Minibinder substitutions against a TACK group 5'-deoxynucleotidase

The starting design was a 68-residue minibinder that laid its third strand along a strand of the target, a 5'-deoxynucleotidase from the TACK group (possibly a single domain of it). All structures and binding outcomes here were computed, and none was measured.

Target sequence: MVMSLEEIVEVTRIVKNIPRTGWLQKGIPFYEAESIAEHSFEVAVIVLALLKLNNVRMKVDAEKVLAMALIHDLSESVIGDMPKALTEKIGENLKHEIEEEAVEKIFGSGKLKEIFKEYSRGESLEAKIVKLADKLSTFYQAISYKKRGYDVDEIMEGTLEEIKIMLKQFVEKEGLEIMLNIQ

Starting design: MRLEDRILDQFPGAEDSVRRFLERYSDELDFEDAEPEIHIYPIGDDNRAVLILEFPDGWILAAKIQEN

A model of the two together, with the target as the first chain:
Amino acid sequence: MVMSLEEIVEVTRIVKNIPRTGWLQKGIPFYEAESIAEHSFEVAVIVLALLKLNNVRMKVDAEKVLAMALIHDLSESVIGDMPKALTEKIGENLKHEIEEEAVEKIFGSGKLKEIFKEYSRGESLEAKIVKLADKLSTFYQAISYKKRGYDVDEIMEGTLEEIKIMLKQFVEKEGLEIMLNIQ
Amino acid sequence: MRLEDRILDQFPGAEDSVRRFLERYSDELDFEDAEPEIHIYPIGDDNRAVLILEFPDGWILAAKIQEN
């Protein structure tokens, strides 16, 4: 199915206006809270930086991983940014079903839906790279809010722990050596 | 105590891999003045592990180490 340019732009404009729920829950006001689109752009930029690691670039499809970064949160144009409390209650299977239905509504049953499914499953190296970039983006955003005086330590510390778990898995399962500065 | 010795105290017998790892990053990190948190996670058997070094200045290094 060929998606019109107008439909793609409309979906993108929606996520430009949706703030990330986790920041609102920490008291960041609506007009200061990072949008889903801003987050997704930063994730894609971080993916580009991670592709500079030779052992990563040689093992991944660069076009696929960048597409994955750009679309990984587009389901939120339909369903919003689900807060953590909700995702914990409904579980991963139902969450993935809801997100897949939204992505199918956006992209149809084509290649971009399959890229989103790969991201959700989280088993491929491309998916793991995007998930790491996603947590790095959130961690850096938390640092920025902390410098502005917001109490975001819970998100900042929790995200750092998730990053360390992911780094352990990269080394153990993918044989990757990783060095990051995340001041 | 030197960082190499602190790592080997927690995972003995990995002198070659630990030294190679530290030498690779010696230009970017001052191991003599830094006191990173050391995390070692055995892989399956006891002769290999994931080493994670978390430095106070925000550097995190993750690599595999193994017994000689």
């Amino acid at each position: 199915m060929v998606m019109s340019l107008e439909e793609i732009v409309e979906v993108t404009r929606i996520v430009k206006n949706i703030p990330r729920t986790g920041w609102l829950q920490k008291g960041i006001p609506f007009y200061e809270a990072e949008s889903i689109a801003e987050h997704s752009f930063e994730v894609a930029v971080i993916v580009l930086a991670l592709l500079k690691l030779n052992n990563v670039r040689m093992k991944v499809d660069a076009e696929k991983v960048l597409a994955m970064a750009l679309i990984h949160d587009l389901s939120e144009s339909v369903i919003g940014d689900m807060p953590k409390a909700l995702t914990e209650k409904i579980g991963e299977n139902l969450k993935h079903e809801i997100e897949e239905e939204a992505v199918e509504k956006i992209f149809g049953s084509g290649k971009l839906k399959e890229i989103f499914k790969e991201y959700s499953r989280g088993e491929s190296l491309e998916a793991k790279i995007v998930k790491l970039a996603d947590k790095l983006s959130t961690f850096y955003q938390a640092i920025s809010y902390k410098k502005r005086g917001y109490d975001v330590d819970e998100i900042m510390e929790g995200t750092l722990e998730e990053i360390k778990i992911m780094l352990k898995q990269f080394v153990e399962k993918e044989g990757l050596e990783i060095m990051l500065n995340i001041q | 105590m030197r960082l190499e010795d602190r790592i080997l105290d927690q995972f003995p017998g990995a002198e070659d891999s630990v030294r190679r790892f530290l030498e690779r990053y010696s230009d970017e990190l001052d191991f003599e003045d830094a006191e990173p948190e050391i995390h070692i996670y055995p892989i399956g058997d006891d002769n290999r592990a994931v080493l994670i070094l978390e430095f106070p200045d925000g550097w995190i290094l993750a690599a595999k180490i193994q017994e000689n």

Binder G58, I60 and A62 made backbone hydrogen bonds with target I182, L180 and I178. The binder's first two strands faced the target helix carrying K164, K168, V171 and E172, while its second helix reached target E177 and M179. Each mutant was built on, and compared with, the parent sequence, meaning the best design at that point.

Once W59→T and K64→E were made, the predicted interaction with the target was strengthened. On the third strand, tryptophan had lain across target M179, L180 and N181. Threonine kept the M179 contact and hydrogen-bonded to N181, and its branched shape generally suits a strand. Position 64 only grazed the target with either charge, which points to threonine without proving its role. Both substitutions were carried forward.

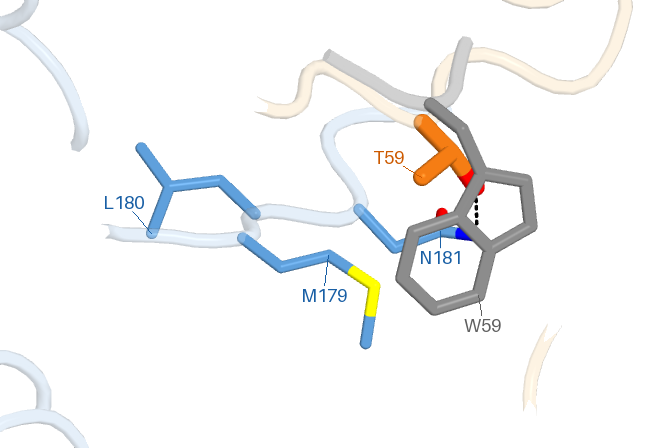
W59→T beside target M179, L180 and N181, with the old side chain gray, the new one orange and target residues blue. These views use one predicted model apiece and draw its polar contacts as dashes; only those that persist from model to model count as bonds in the text.

Binding was next modelled for V50→A with T59→Q, and the result was a large loss relative to the parent sequence. No reliable pose emerged. Second-strand valine had rested against target K168, V171 and E172, and threonine had bonded to target N181. Alanine covers less surface and glutamine is longer and more flexible, but their effects could not be separated.

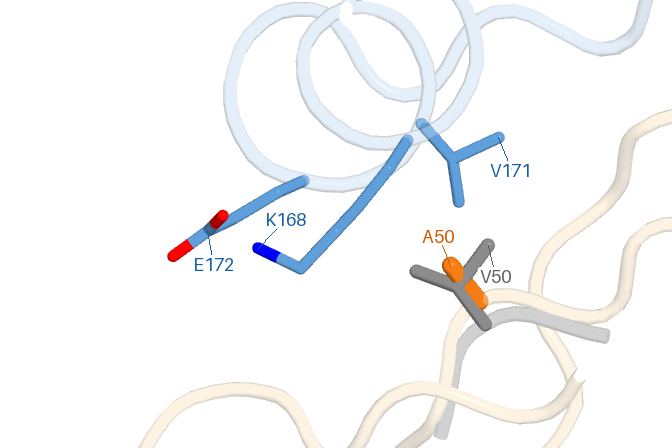
V50→A with target K168, V171 and E172.

Computed for E28→Q and H39→D: tighter binding to the target. Position 28, in the second helix, touched target M179 before and after, and first-strand position 39 had no persistent contact. Binder E64 gained a backbone hydrogen bond to target E177, while binder A62 lost its bond to target I178. The contacts did not explain the gain, although a neutral amide may sit more comfortably beside methionine. Both substitutions were kept.

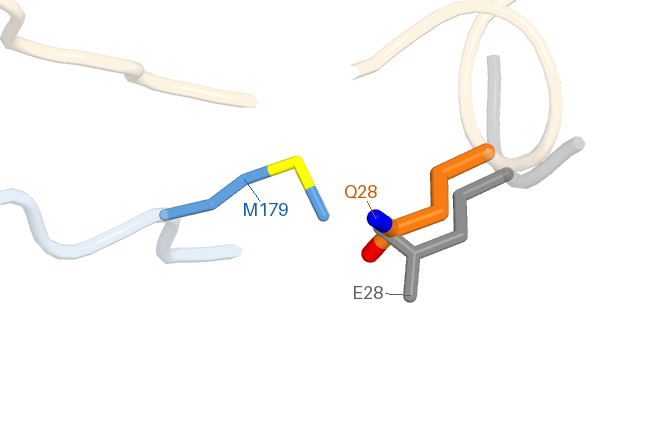
E28→Q next to target M179.

For L29→W and D57→T, both in binder loops, the prediction was a regression from the parent sequence. Leucine had leaned on target M179, whereas tryptophan found no lasting contact, perhaps because its ring fitted poorly there. Position 57 only skimmed target N181 and Q183 in either form. The lost leucine contact was a plausible cause, though not an isolated one.

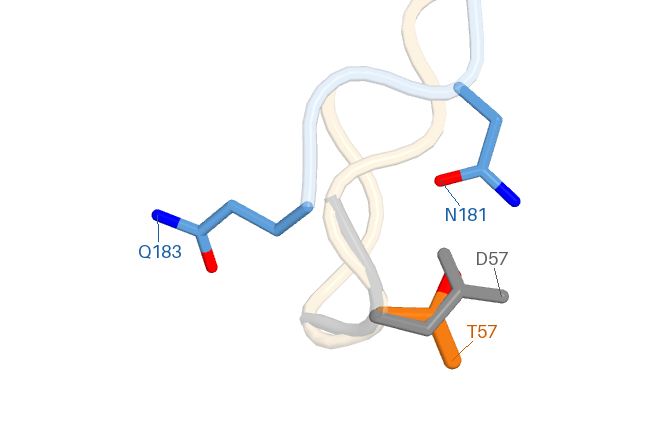
D57→T near target N181 and Q183.

With Y25→K and I52→R in place, the modelled interaction was severely undermined, and the binder had no dependable placement. Tyrosine in the second helix had hydrogen-bonded to target E177, and second-strand isoleucine had lain against target K164 and K168. Arginine would bring positive charge to those two lysines, a likely penalty, but losing the tyrosine may also have mattered.

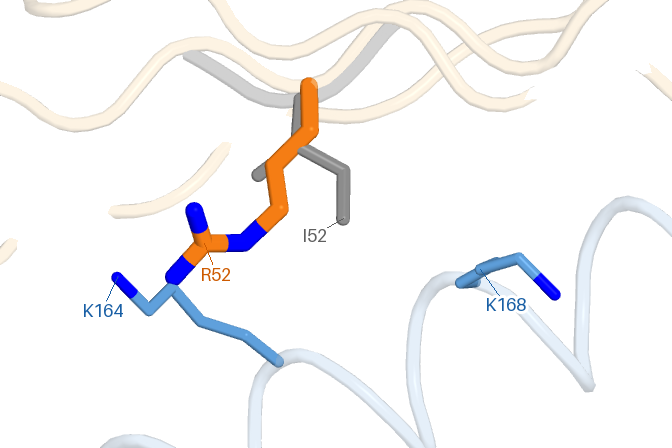
I52→R, laid onto the earlier design's pose, with target K164 and K168.

The mutant carrying T59→W and I60→F showed a large loss in predicted binding. The restored tryptophan again covered target M179, L180 and N181, without threonine's hydrogen bond. Phenylalanine kept isoleucine's contacts with target K164, L167 and I182, along with the backbone bond to target L180. The missing bond or crowding by the rings could have contributed, but such similar contacts hardly explained the size of the drop.

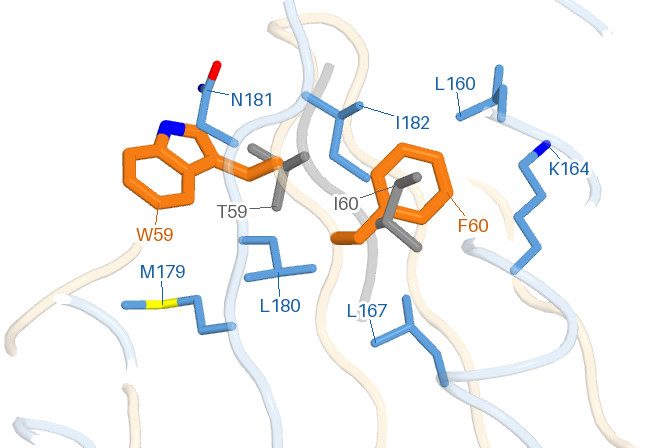
I60→F and T59→W among target L160, K164, L167, M179, L180, N181 and I182.

Computed for V50→E and I60→M: much weaker binding, with no trustworthy pose. Glutamate replaced a nonpolar contact with target K168 and V171, and may have been repelled by nearby target E172. Methionine kept position 60 hydrophobic but exchanged a compact side chain for a flexible one against target L167 and I182. Either could have been responsible.

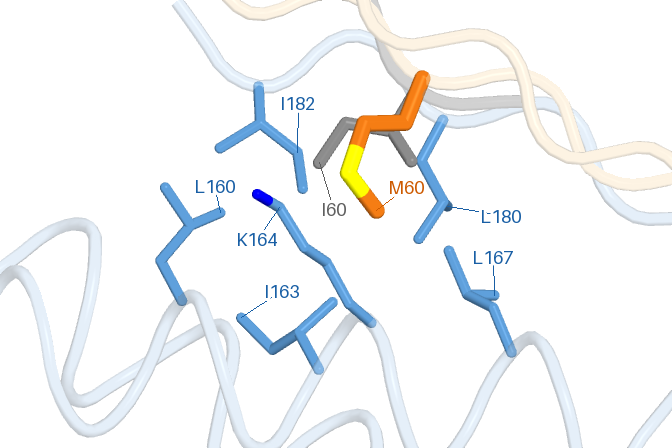
I60→M with target L160, I163, K164, L167, L180 and I182.

Q28→E with I60→V was predicted to be a step back from the parent sequence. The restored glutamate still touched target M179. Valine, one carbon shorter than isoleucine, held on to target L167 and I182 and kept the backbone bond to target L180, but no longer reached target K164. Thinner packing or the returning charge may have accounted for the decline.

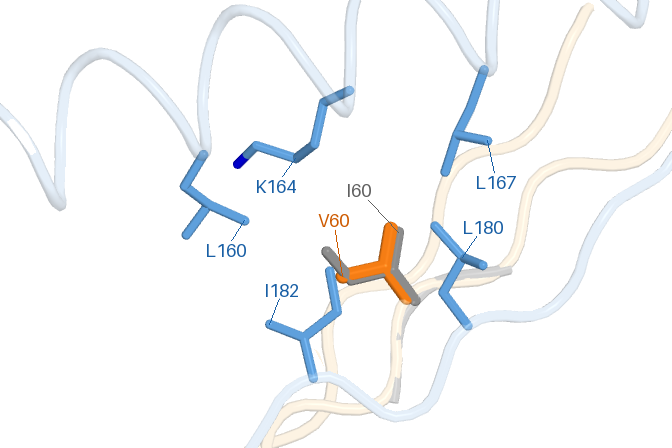
I60→V with target L160, K164, L167, L180 and I182.

Once A63→K and E64→S were introduced, the computed interaction was weakened. At this end of the third strand, lysine added a salt bridge to target E177, which alanine had simply touched, and serine added a hydrogen bond to the same residue. Meanwhile binder Y25 lost its bond to target E177, and binder Q28 left target M179. The new polar contacts may have displaced those of the binder's helix.

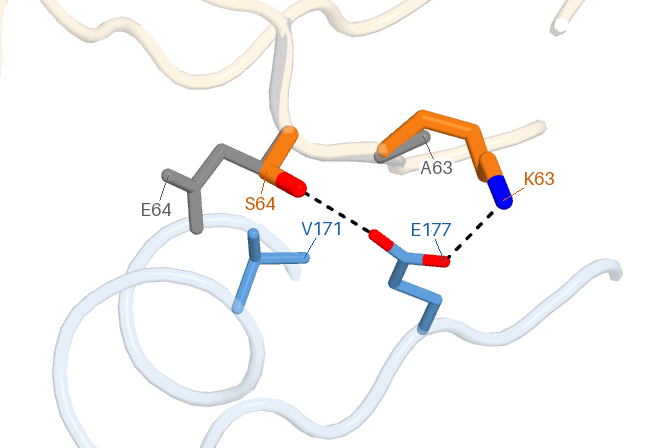
A63→K and E64→S beside target V171 and E177.

For R24→D with L61→K, modelled binding fell far below that of the parent sequence, and no credible pose was found. Arginine in the second helix had formed a salt bridge with target E177, which aspartate would be expected to repel. Third-strand leucine had given target M179 a hydrophobic partner, a role less suited to lysine. Both substitutions offered plausible causes.

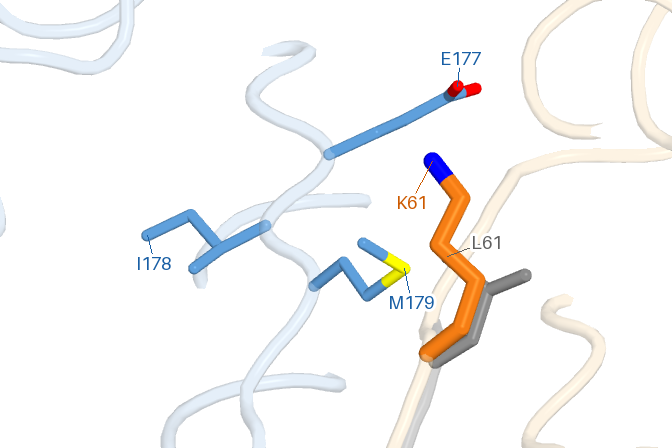
L61→K near target E177, I178 and M179.

Computed for Y41→D and I52→L: much tighter binding to the target. First-strand tyrosine had rested against target K168. Aspartate formed a salt bridge with it instead, and the previously introduced binder D39 now formed another. Leucine preserved the contacts of position 52 with target K164 and K168. Charge pairing seemed the likeliest explanation, although leucine may have improved the fit. This mutant became the parent sequence.

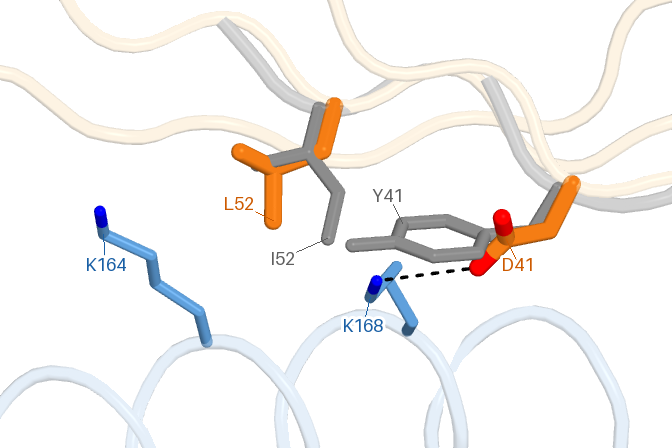
I52→L and Y41→D facing target K164 and K168.

V50→L with A63→V brought essentially no predicted change. Leucine met target K168, V171 and E172 as valine had, and position 63 stayed against target E177. Binder I60 traded its contact with target K164 for packing against target L180. Slightly larger nonpolar side chains appeared to fit without adding anything, and the parent sequence was retained.

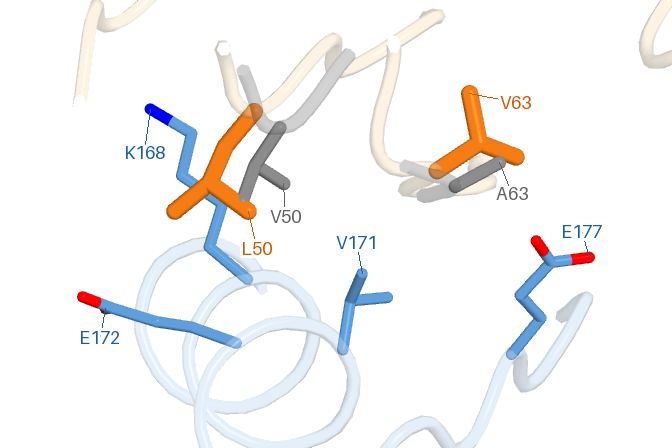
V50→L and A63→V with target K168, V171, E172 and E177.

After E54→F and T59→S, the predicted interaction was greatly weakened. Second-strand glutamate lost its salt bridge with target K164, and phenylalanine lay against that lysine and target L160 instead, while binder D39 picked up a bridge to it. Serine still bonded to target N181 but left target M179. Binder G58 also lost its backbone bond to target I182, and binder I60 lost target K164 and L167, suggesting that the paired strand had shifted.

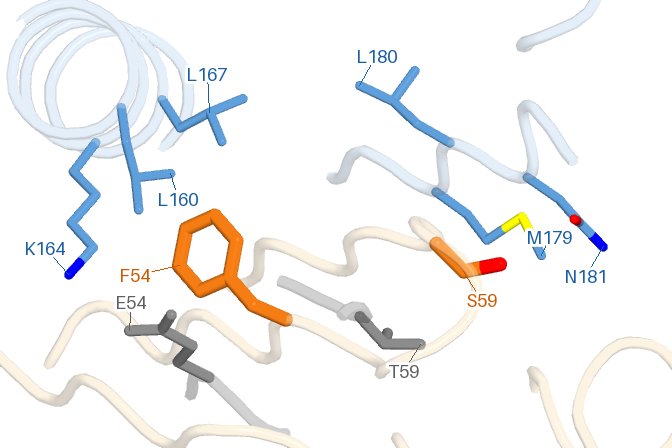
T59→S and E54→F with target L160, K164, L167, M179, L180 and N181.

When binding was modelled for A62→R and A63→Y, the result was a heavy loss, with no convincing pose. These third-strand alanines had sat close to the target, the first against L167 and K168 and the second against E177. Both replacements probably demanded too much room, and arginine would also have brought positive charge toward target K168.

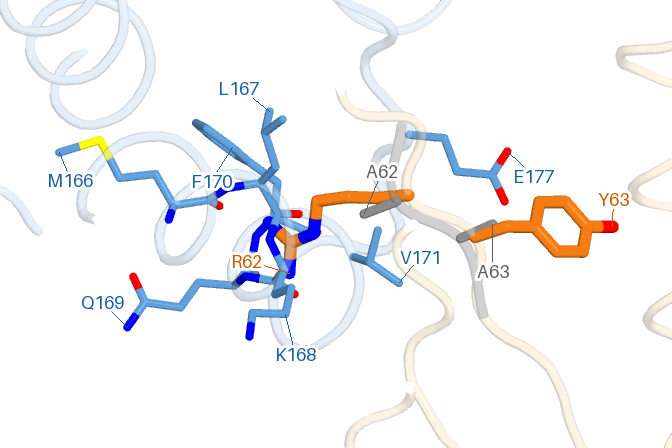
A62→R and A63→Y, laid onto the earlier design's pose, with target M166, L167, K168, Q169, F170, V171 and E177.

Computed for V50→A and I60→L: binding about level with the parent sequence. Alanine gave up target E172 but kept target K168 and V171, and leucine reproduced all of isoleucine's contacts. The earlier failure of V50→A with T59→Q may therefore have owed more to the glutamine, though the surrounding sequence had changed since. Neither substitution was adopted.

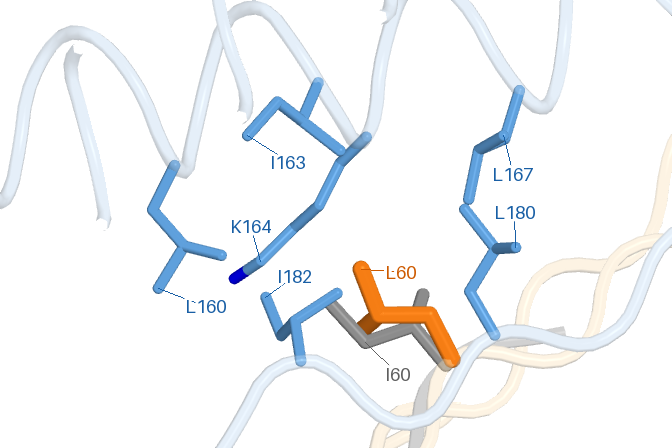
I60→L with target L160, I163, K164, L167, L180 and I182.

The best design overall carried E28→Q, H39→D, Y41→D, I52→L, W59→T and K64→E. It was predicted to bind far better than the starting design, with a confidently modelled interface.

Final design: MRLEDRILDQFPGAEDSVRRFLERYSDQLDFEDAEPEIDIDPIGDDNRAVLLLEFPDGTILAAEIQEN

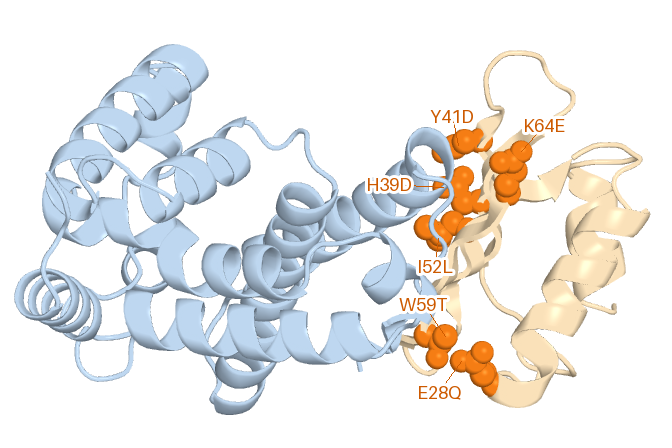
The whole final complex, with the target pale blue, the binder pale orange and side chains that differ from the start shown as orange spheres.

The predictions favor a binder that pairs its backbone with target L180 and I182 through positions 60 and 58, and sets acidic side chains at 39, 41 and 54 against target K168 and K164. They favor isoleucine or leucine at 60 against target L167 and I182, leucine at 52 along the two lysines, and a small or medium nonpolar residue at 50 over target V171. Threonine at 59 serves both target M179 and N181, with binder Q28, L29 and L61 also covering the methionine. Binder R24 and Y25 supply polar partners for target E177, while 62 and 63 are best left small.

Because substitutions came in pairs, the cautions are inferences. The predictions argue against positive charge facing the target lysines, acid at 24 or 50, aromatic rings at 54, 59 or 60, and bulk at 62 and 63. Extra bonds to target E177 did not improve predicted binding when existing contacts were lost alongside them.